Shaping a minibinder against a HicB family antitoxin

The site on this target mixes two kinds of chemistry. Aliphatic and aromatic side chains lie along two helices and a connecting loop, interspersed with amides and acidic groups. A binder must cover the oily patches without stranding their polar neighbours, which pay a price when they lose water and gain no hydrogen-bond partner.

The target is a type II toxin-antitoxin system HicB family antitoxin from unclassified Spirochaetota, or possibly one domain of it: MLPIVDYGSIAIVVPHVTAVGSTVTEDDKPGFEVFLTGMEDPVIIGFDTEDEATEARNELIAIIAQYHYTRELGPDFDINDLMNDKDDEGINEH

The starting design is a helical minibinder of 94 residues: SNNFELLLRLFVNYLISQAKKFGMDKDKEIDDLLAALEQAADSGDYKKVVKVLKKLYVLFQEKLDKTKDPEDKAQYSQPINQVKFILYFLKKNQ

The predicted pose of the binder on its target:
Amino acid sequence: MLPIVDYGSIAIVVPHVTAVGSTVTEDDKPGFEVFLTGMEDPVIIGFDTEDEATEARNELIAIIAQYHYTRELGPDFDINDLMNDKDDEGINEH
Amino acid sequence: SNNFELLLRLFVNYLISQAKKFGMDKDKEIDDLLAALEQAADSGDYKKVVKVLKKLYVLFQEKLDKTKDPEDKAQYSQPINQVKFILYFLKKNQ
């Protein structure tokens, strides 16, 4: 997955995001702020509805977390090992 | 930890959003599994999260294998990659 999120009028380069701000409303358009390395002012990404802005904000946060988490976990893993892991299938600890 | 639960919910919600965006929830079996996944993640039933994710992976892979349109293949690959990541995240944090 490329570490870029394209919102149309702007594409956010995930490694350069320093913070994701709260949802805001500007000119009756809901959105959220994205803070970037090397920029003093945040970028505001706008949406048609508050629900769309909230969903997009949550998605960006998830993408950023995944990017950093993947780098900490090291090289890619083999899904066949995970799908064949009998520990997960035999867990009856409830 | 609270961070583990928060991250899992974010990653699961992102998967559900991707699947709905690509119309995969029009398949009743997938729609039922997505609802079960959301409930399991919300309740902290991580063993059920793993079981549901493995079922979703199989169904998503079947949809990918049946489609020949390159744009549709690229779309179906996104939720598949998200399932792989969540399984990896859960394995690492056990």

All structures and binding outcomes described here come from computation, and none has been measured.

At the outset, the binder's helix 1 lies against the target helix bearing Ala62, its helix 3 meets target Ile79 and Met83, and its helix 4 spans both regions. Each step makes swaps in the binder and is compared with the working design, the best version so far.

1. Y14V with F85Y ranks far worse. Binder Tyr14 originally covers target Glu59, Ala62 and Ile63, while Phe85 rests against target Gln66 and Tyr69. The variant cannot be placed reliably, so its contacts are unknown. Valine offers much less surface and tyrosine adds a hydroxyl that needs accommodating; either could be responsible. The starting sequence remains the working design.

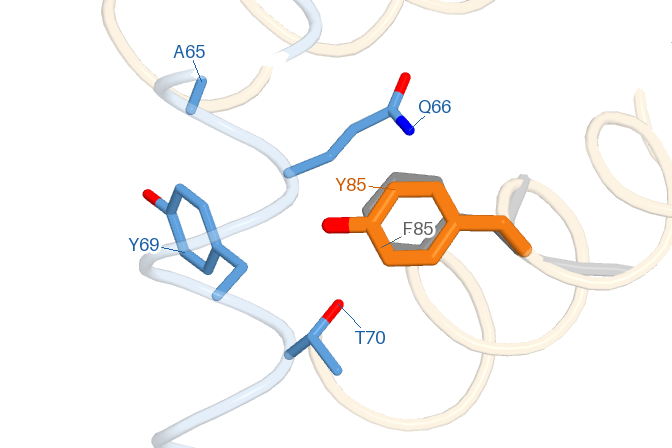
F85Y near target Gln66 and Tyr69, with the old side chain in gray, the new in orange and target residues in blue, as in all close-ups. In every panel, a dashed line is a polar contact in that particular model; only those that persist from model to model count as bonds in the text.

2. With L10A and K92L, predicted affinity falls. Binder Leu10 only grazes target Asn58, Ile61 and Ala62, and Lys92 leans on target Leu73. Leucine might seem a natural partner for another leucine, but no dependable binding geometry emerges to show what either new residue does. Both swaps are dropped.

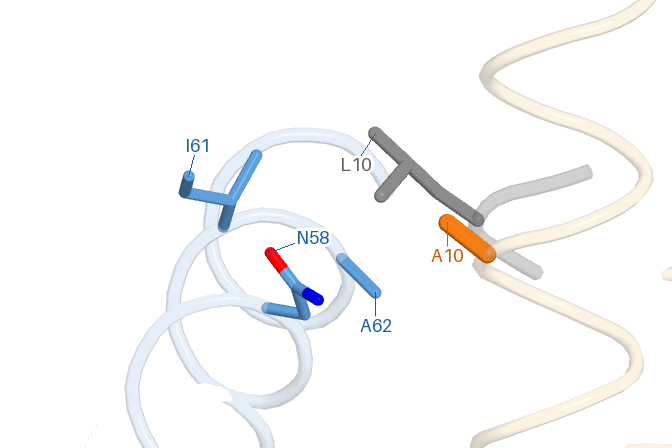
L10A beside target Asn58, Ile61 and Ala62.

3. F11I and Y88F leave the ranking essentially level. Binder Ile11 keeps target Ala62 but gives up the ring's reach to Ala65 and Gln66. Phe88, lacking a hydroxyl, loses the hydrogen bond to the target's Leu73 backbone, yet still meets Leu73 and Phe77 and adds Tyr69 and Glu72. Gains and losses may cancel, and the working design is unchanged.

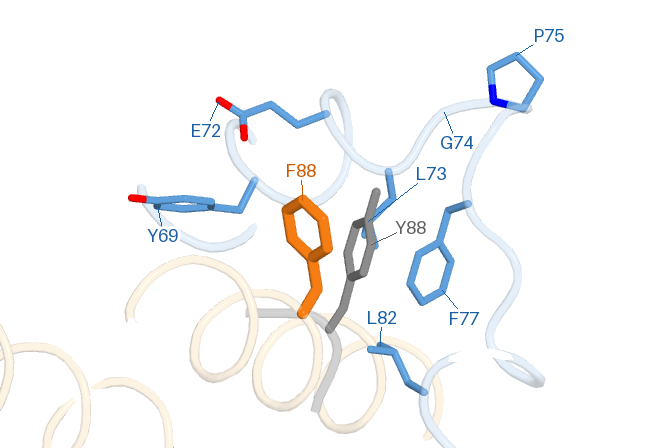
Y88F among target Tyr69, Glu72, Leu73 and Phe77.

4. Y57F plus F85Q ranks lower. Before the swaps, binder Tyr57 lies on target Ile79 and Met83, and Phe85 on target Gln66 and Tyr69. One position loses a hydroxyl and the other trades a ring for a flexible amide. The resulting complex is too uncertain to tell which matters, and neither swap is kept.

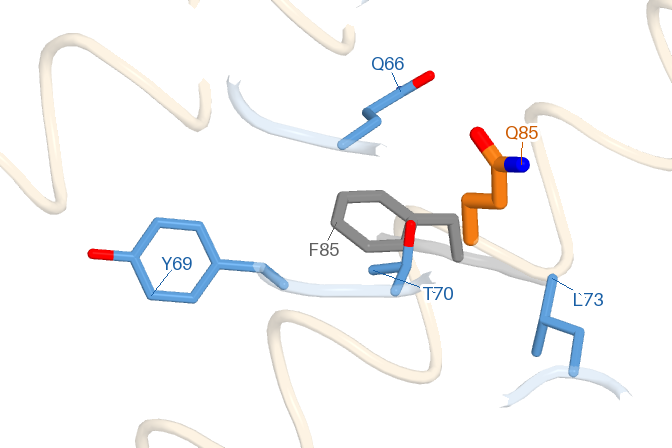
F85Q near target Gln66, Tyr69 and Thr70.

5. Q82A and F85W are expected to hurt badly. Alanine cannot make binder Gln82's hydrogen bond to target Gln66, and tryptophan puts a larger ring where Phe85 meets that same glutamine. Crowding is conceivable, but there is no trustworthy arrangement of the complex to inspect. The pair is discarded.

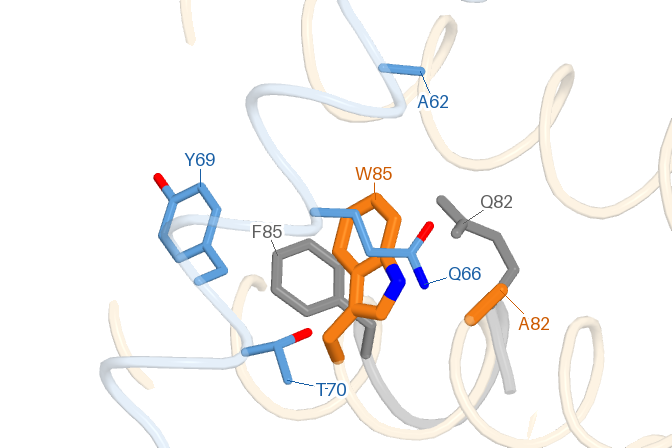
F85W and Q82A around target Ala62, Gln66 and Tyr69.

6. F11V with Q82I ranks better. Binder Val11 retains only target Ala62, and Ile82 merely brushes target Gln66, where glutamine made a hydrogen bond. These local losses do not explain the gain. Elsewhere, binder Phe85 reaches target Ala65, and Tyr88 gains target Tyr69 and a hydrogen bond to Glu72, although Ser17 loses its bonds to target Glu55 and Glu59. Helix 4 may be better seated. Both swaps enter the working design.

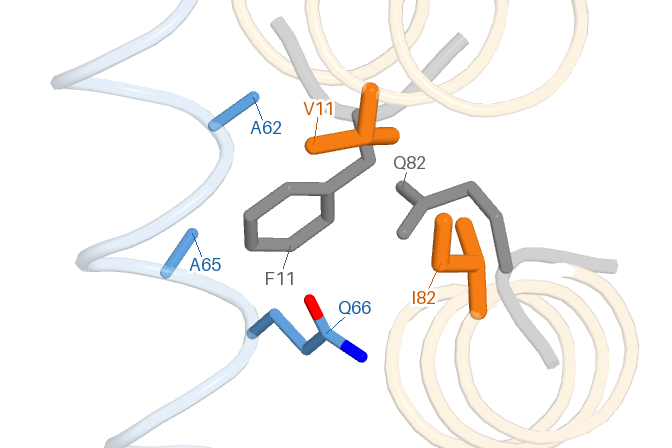
F11V and Q82I facing target Ala62, Ala65 and Gln66.

7. Predicted affinity drops after K47V, K51R and K91M. Binder position 47 has no lasting contact before or after. Arg51 only skims target Glu89, where lysine formed a salt bridge with Glu93. Met91 finds target Phe77 but surrenders lysine's contact with Leu82 and salt bridge with Asp85. Weaker pairing with the target's acidic tail is a plausible cause, and the swaps are set aside.

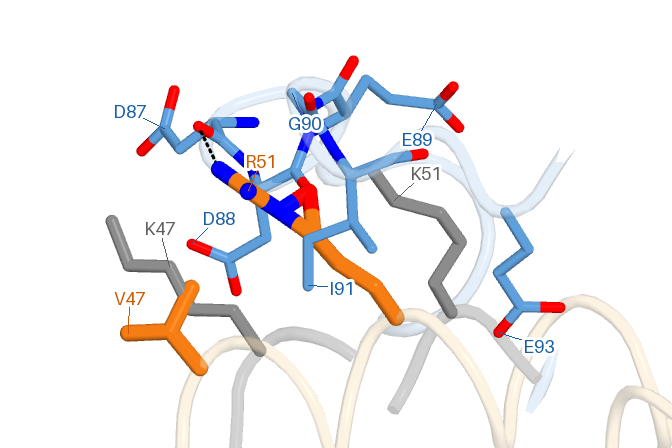
K51R and K47V near the target's tail, including Glu89 and Glu93.

8. The pair K51E and L87I ranks worse. Binder Glu51 loses the salt bridge to target Glu93 and brings negative charge toward an already acidic stretch. Ile87 makes firmer contact with target Leu82 than leucine did, but binder Lys54 loses a hydrogen bond to the target's Asp85 backbone. The charge reversal is the likelier culprit, though it is not tested alone. Neither swap is retained.

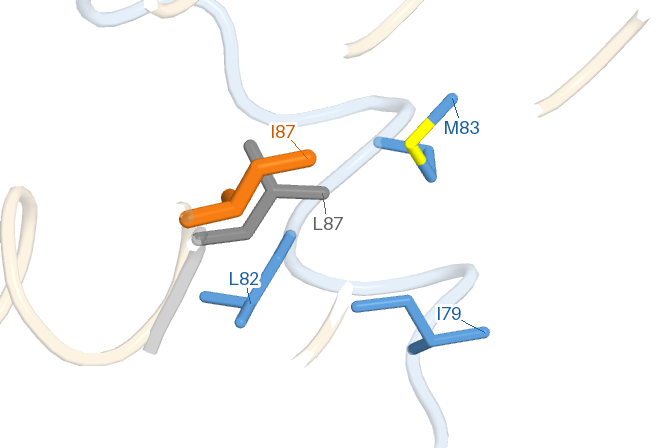
L87I beside target Ile79, Leu82 and Met83.

9. With L10I and V11F, predicted affinity rises. Binder Ile10 keeps target Asn58 and releases Ile61, while the restored Phe11 covers target Ala65 as well as Ala62. Small alanines leave room for a ring to lie close to their helix, which may help. Binder Tyr14 and Gln78 also gain hydrogen bonds to target Gln66. The Lys51 salt bridge disappears, so it is evidently dispensable here. This becomes the working design.

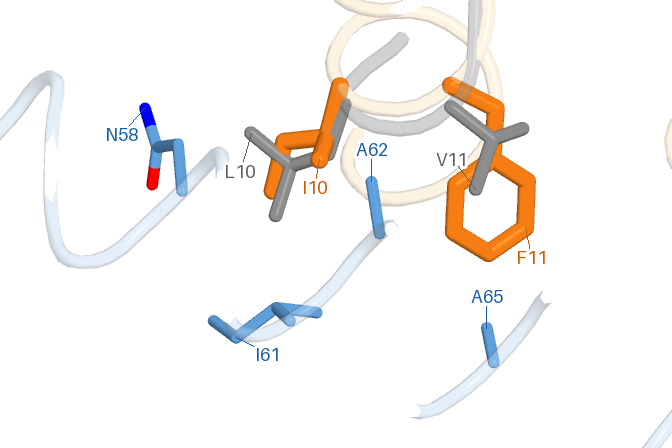
L10I and V11F along target Asn58, Ile61, Ala62 and Ala65.

10. L7A together with F11M ranks much lower. Binder Leu7 had only a glancing contact with target Ile61, whereas Phe11 covered Ala62 and Ala65; neither replacement stays in touch with the target. Binder Tyr14 and Tyr88 also lose their hydrogen bonds to target Gln66 and Glu72, respectively. Loosening this part of helix 1 may unsettle the wider interface. The design from step 9 stands.

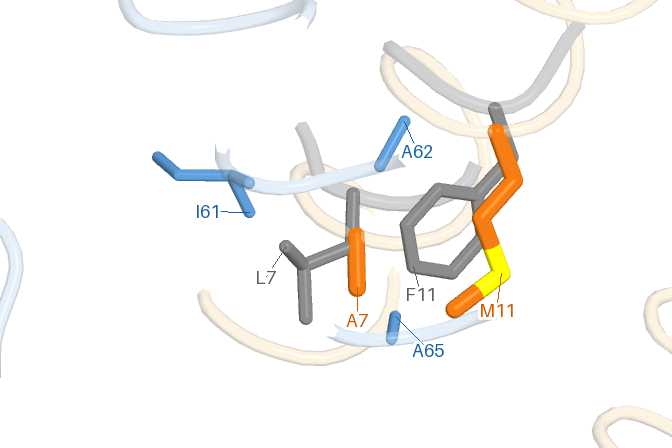
F11M and L7A opposite target Ile61, Ala62 and Ala65.

11. A19S, A74E and K84I are expected to help. Binder positions 19 and 74 make no persistent target contact in either form. At 84, lysine touched target Ile79, and isoleucine engages both Ile79 and Phe77. A branched hydrocarbon suits this oily patch and probably contributes, although the other swaps could act indirectly. The gain comes despite the loss of the hydrogen bonds from binder Tyr14 and Gln78 to target Gln66. All three swaps are carried forward.

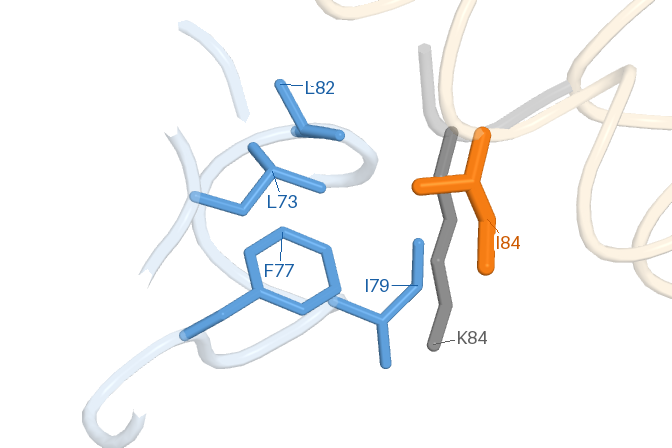
K84I next to target Phe77 and Ile79.

12. N81K and F85N produce no clear change in rank. Binder position 81 stays at the fringe of target Gln66. Asn85 loses the ring's contact with target Ala65 but keeps Gln66 and Tyr69, and forms hydrogen bonds to the Gln66 backbone and Thr70. Binder Phe11 also reaches target Tyr69. Well-placed polar bonds may compensate for lost nonpolar surface, but the working design keeps Asn81 and Phe85.

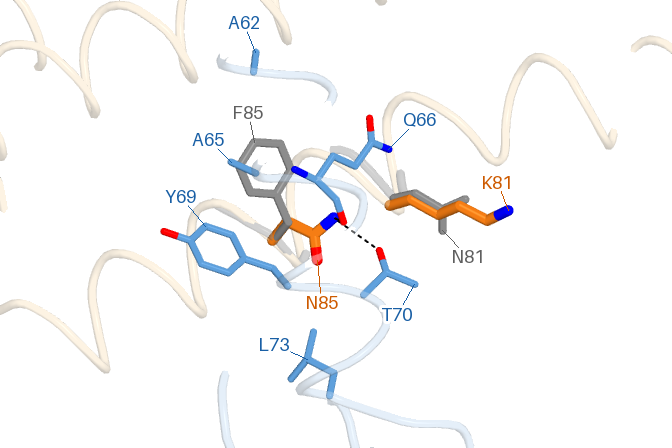
F85N and N81K near target Gln66, Tyr69 and Thr70.

13. Predicted affinity falls sharply with I84W and F85T. Binder Trp84 meets the same target residues as isoleucine, Phe77 and Ile79, so its bulk brings no new partner. Thr85 keeps target Gln66 and Tyr69 but loses Ala65, without the hydrogen bonds that asparagine supplied. Either swap could be costly, and new contacts from binder Ile10 and Phe11 do not make up for it. Both swaps are rejected.

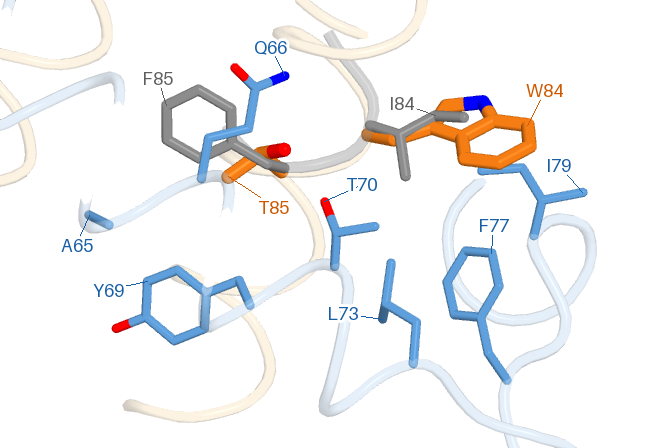
F85T and I84W with target Gln66, Tyr69, Phe77 and Ile79.

14. Y14R and Y57K rank far worse. Binder Arg14 keeps target Ala62 and hydrogen-bonds to Gln66, but abandons Glu59 and Ile63. Lys57 holds target Met83 and loses Ile79. Positive charge might seem attractive against an acidic target, yet neither residue forms a salt bridge, and flexible charged chains probably cover these isoleucines less well than rings do. Both tyrosines stay.

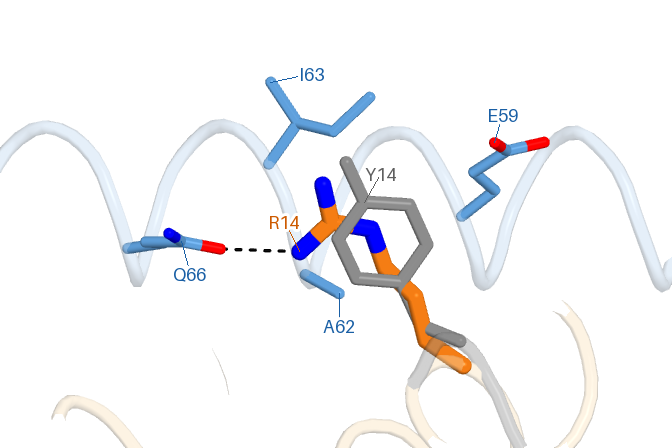
Y14R facing target Glu59, Ala62, Ile63 and Gln66.

15. N81V with I82F is expected to hurt substantially. Binder Val81, like asparagine, hardly reaches target Gln66. Phe82 makes fuller contact than isoleucine, lying against target Ala62 and Gln66, so lost contacts do not explain the result. The ring may crowd the interface, or valine may suit the binder's helix poorly. The working design is left as it is.

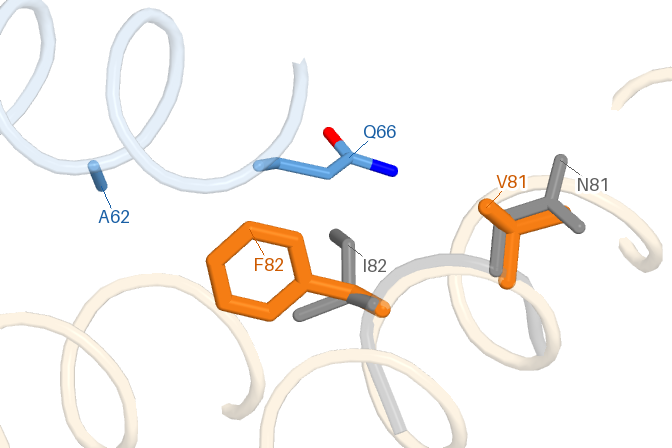
I82F and N81V near target Ala62 and Gln66.

16. L87M, Y88N and K92H together rank far lower. Binder Met87 adds target Met83 to its Leu82 contact. Asn88 turns to target Asp76 and the Phe77 backbone, giving up tyrosine's coverage of Tyr69, Glu72 and Leu73 and its hydrogen bond to Glu72. His92 trades a salt bridge with that glutamate for contacts along target Leu73 to Phe77. The new loop contacts apparently cannot replace the hold on the helix, and none of the swaps survives.

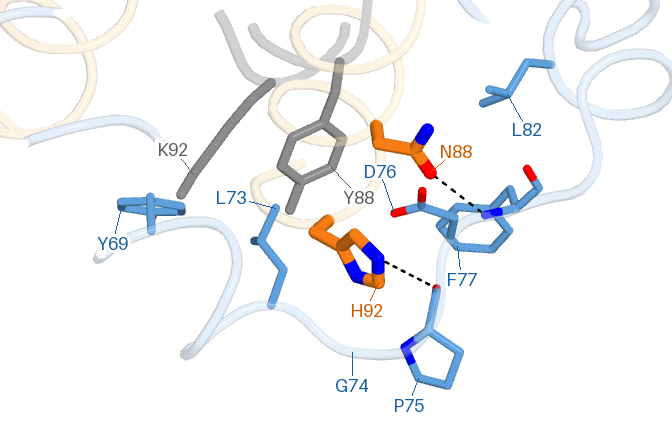
Y88N and K92H by target Tyr69, Leu73, Asp76 and Phe77.

17. After I10R and F11Y, the design ranks worse. Binder Arg10 keeps target Asn58, adding a hydrogen bond to it and a contact with Ile61, but brings its positive charge close to target Arg57. Tyr11 covers target Ala62 and Ala65 just as phenylalanine did, with no evident partner for its hydroxyl. Repulsion or the unpaired hydroxyl could account for the decline. Ile10 and Phe11 remain.

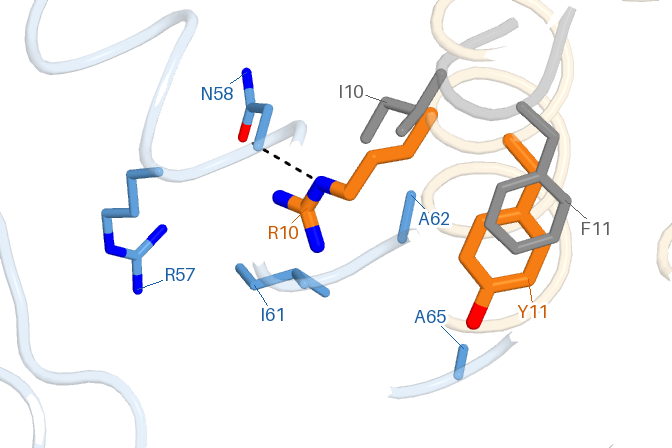
I10R and F11Y beside target Arg57, Asn58, Ala62 and Ala65.

18. K54W and Y88V lower the predicted affinity. Binder Trp54 spreads over target Ile79, Leu82 and Met83 but loses lysine's hydrogen bond to the Met83 backbone. Val88 touches target Tyr69 and Leu82 while losing Leu73 and Glu72, hydrogen bond included. The binder also shifts on the target, which suggests that the added nonpolar contact comes at the expense of the earlier fit. The swaps are not adopted.

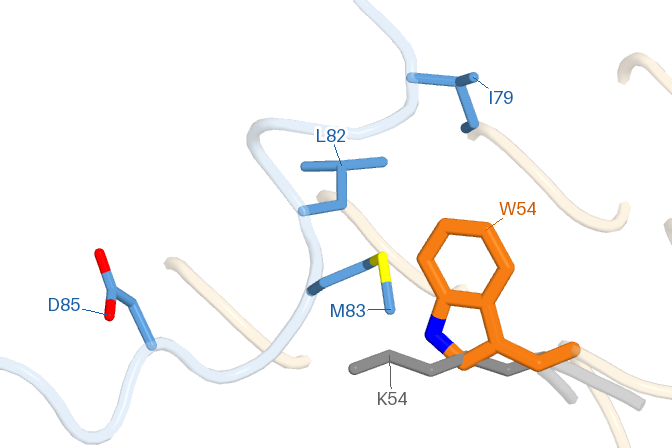
K54W over target Ile79, Leu82 and Met83.

The best design overall comes from step 11. It carries L10I, A19S, A74E, Q82I and K84I, ranks far better than the start, and has a confidently predicted interface.

Its sequence is: SNNFELLLRIFVNYLISQSKKFGMDKDKEIDDLLAALEQAADSGDYKKVVKVLKKLYVLFQEKLDKTKDPEDKEQYSQPINIVIFILYFLKKNQ

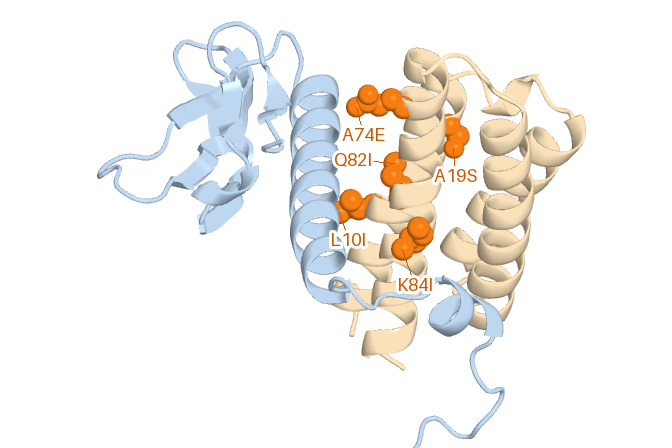
The whole final complex, with the target in pale blue, the binder in pale orange and side chains that differ from the start as orange spheres.

The predictions favor a binder that covers both target helices with close-fitting nonpolar side chains, though swaps made in groups leave individual contributions uncertain. On binder helix 1, they favor isoleucine at 10 by target Asn58, phenylalanine at 11 over Ala62 and Ala65, and tyrosine at 14 over Glu59, Ala62 and Ile63. Smaller branched residues at 11 can be tolerated. Binder Tyr57, Ile84 and Leu87 cover the oily patch formed by target Phe77, Ile79, Leu82 and Met83.

Around target Tyr69, the predictions favor rings at binder positions 85, 88 and 89, with hydrogen-bonding asparagine a possible alternative at 85. Binder Tyr88 and Lys92 pair with target Glu72, Lys91 with target Asp85, and Lys54 with the target's Met83 backbone.

They disfavor designs with charged chains replacing the binder's tyrosines at 14 and 57, small side chains at 88, or bulkier rings at 82, 84 and 85. They also argue against placing positive charge beside target Arg57 or negative charge near the target's acidic tail.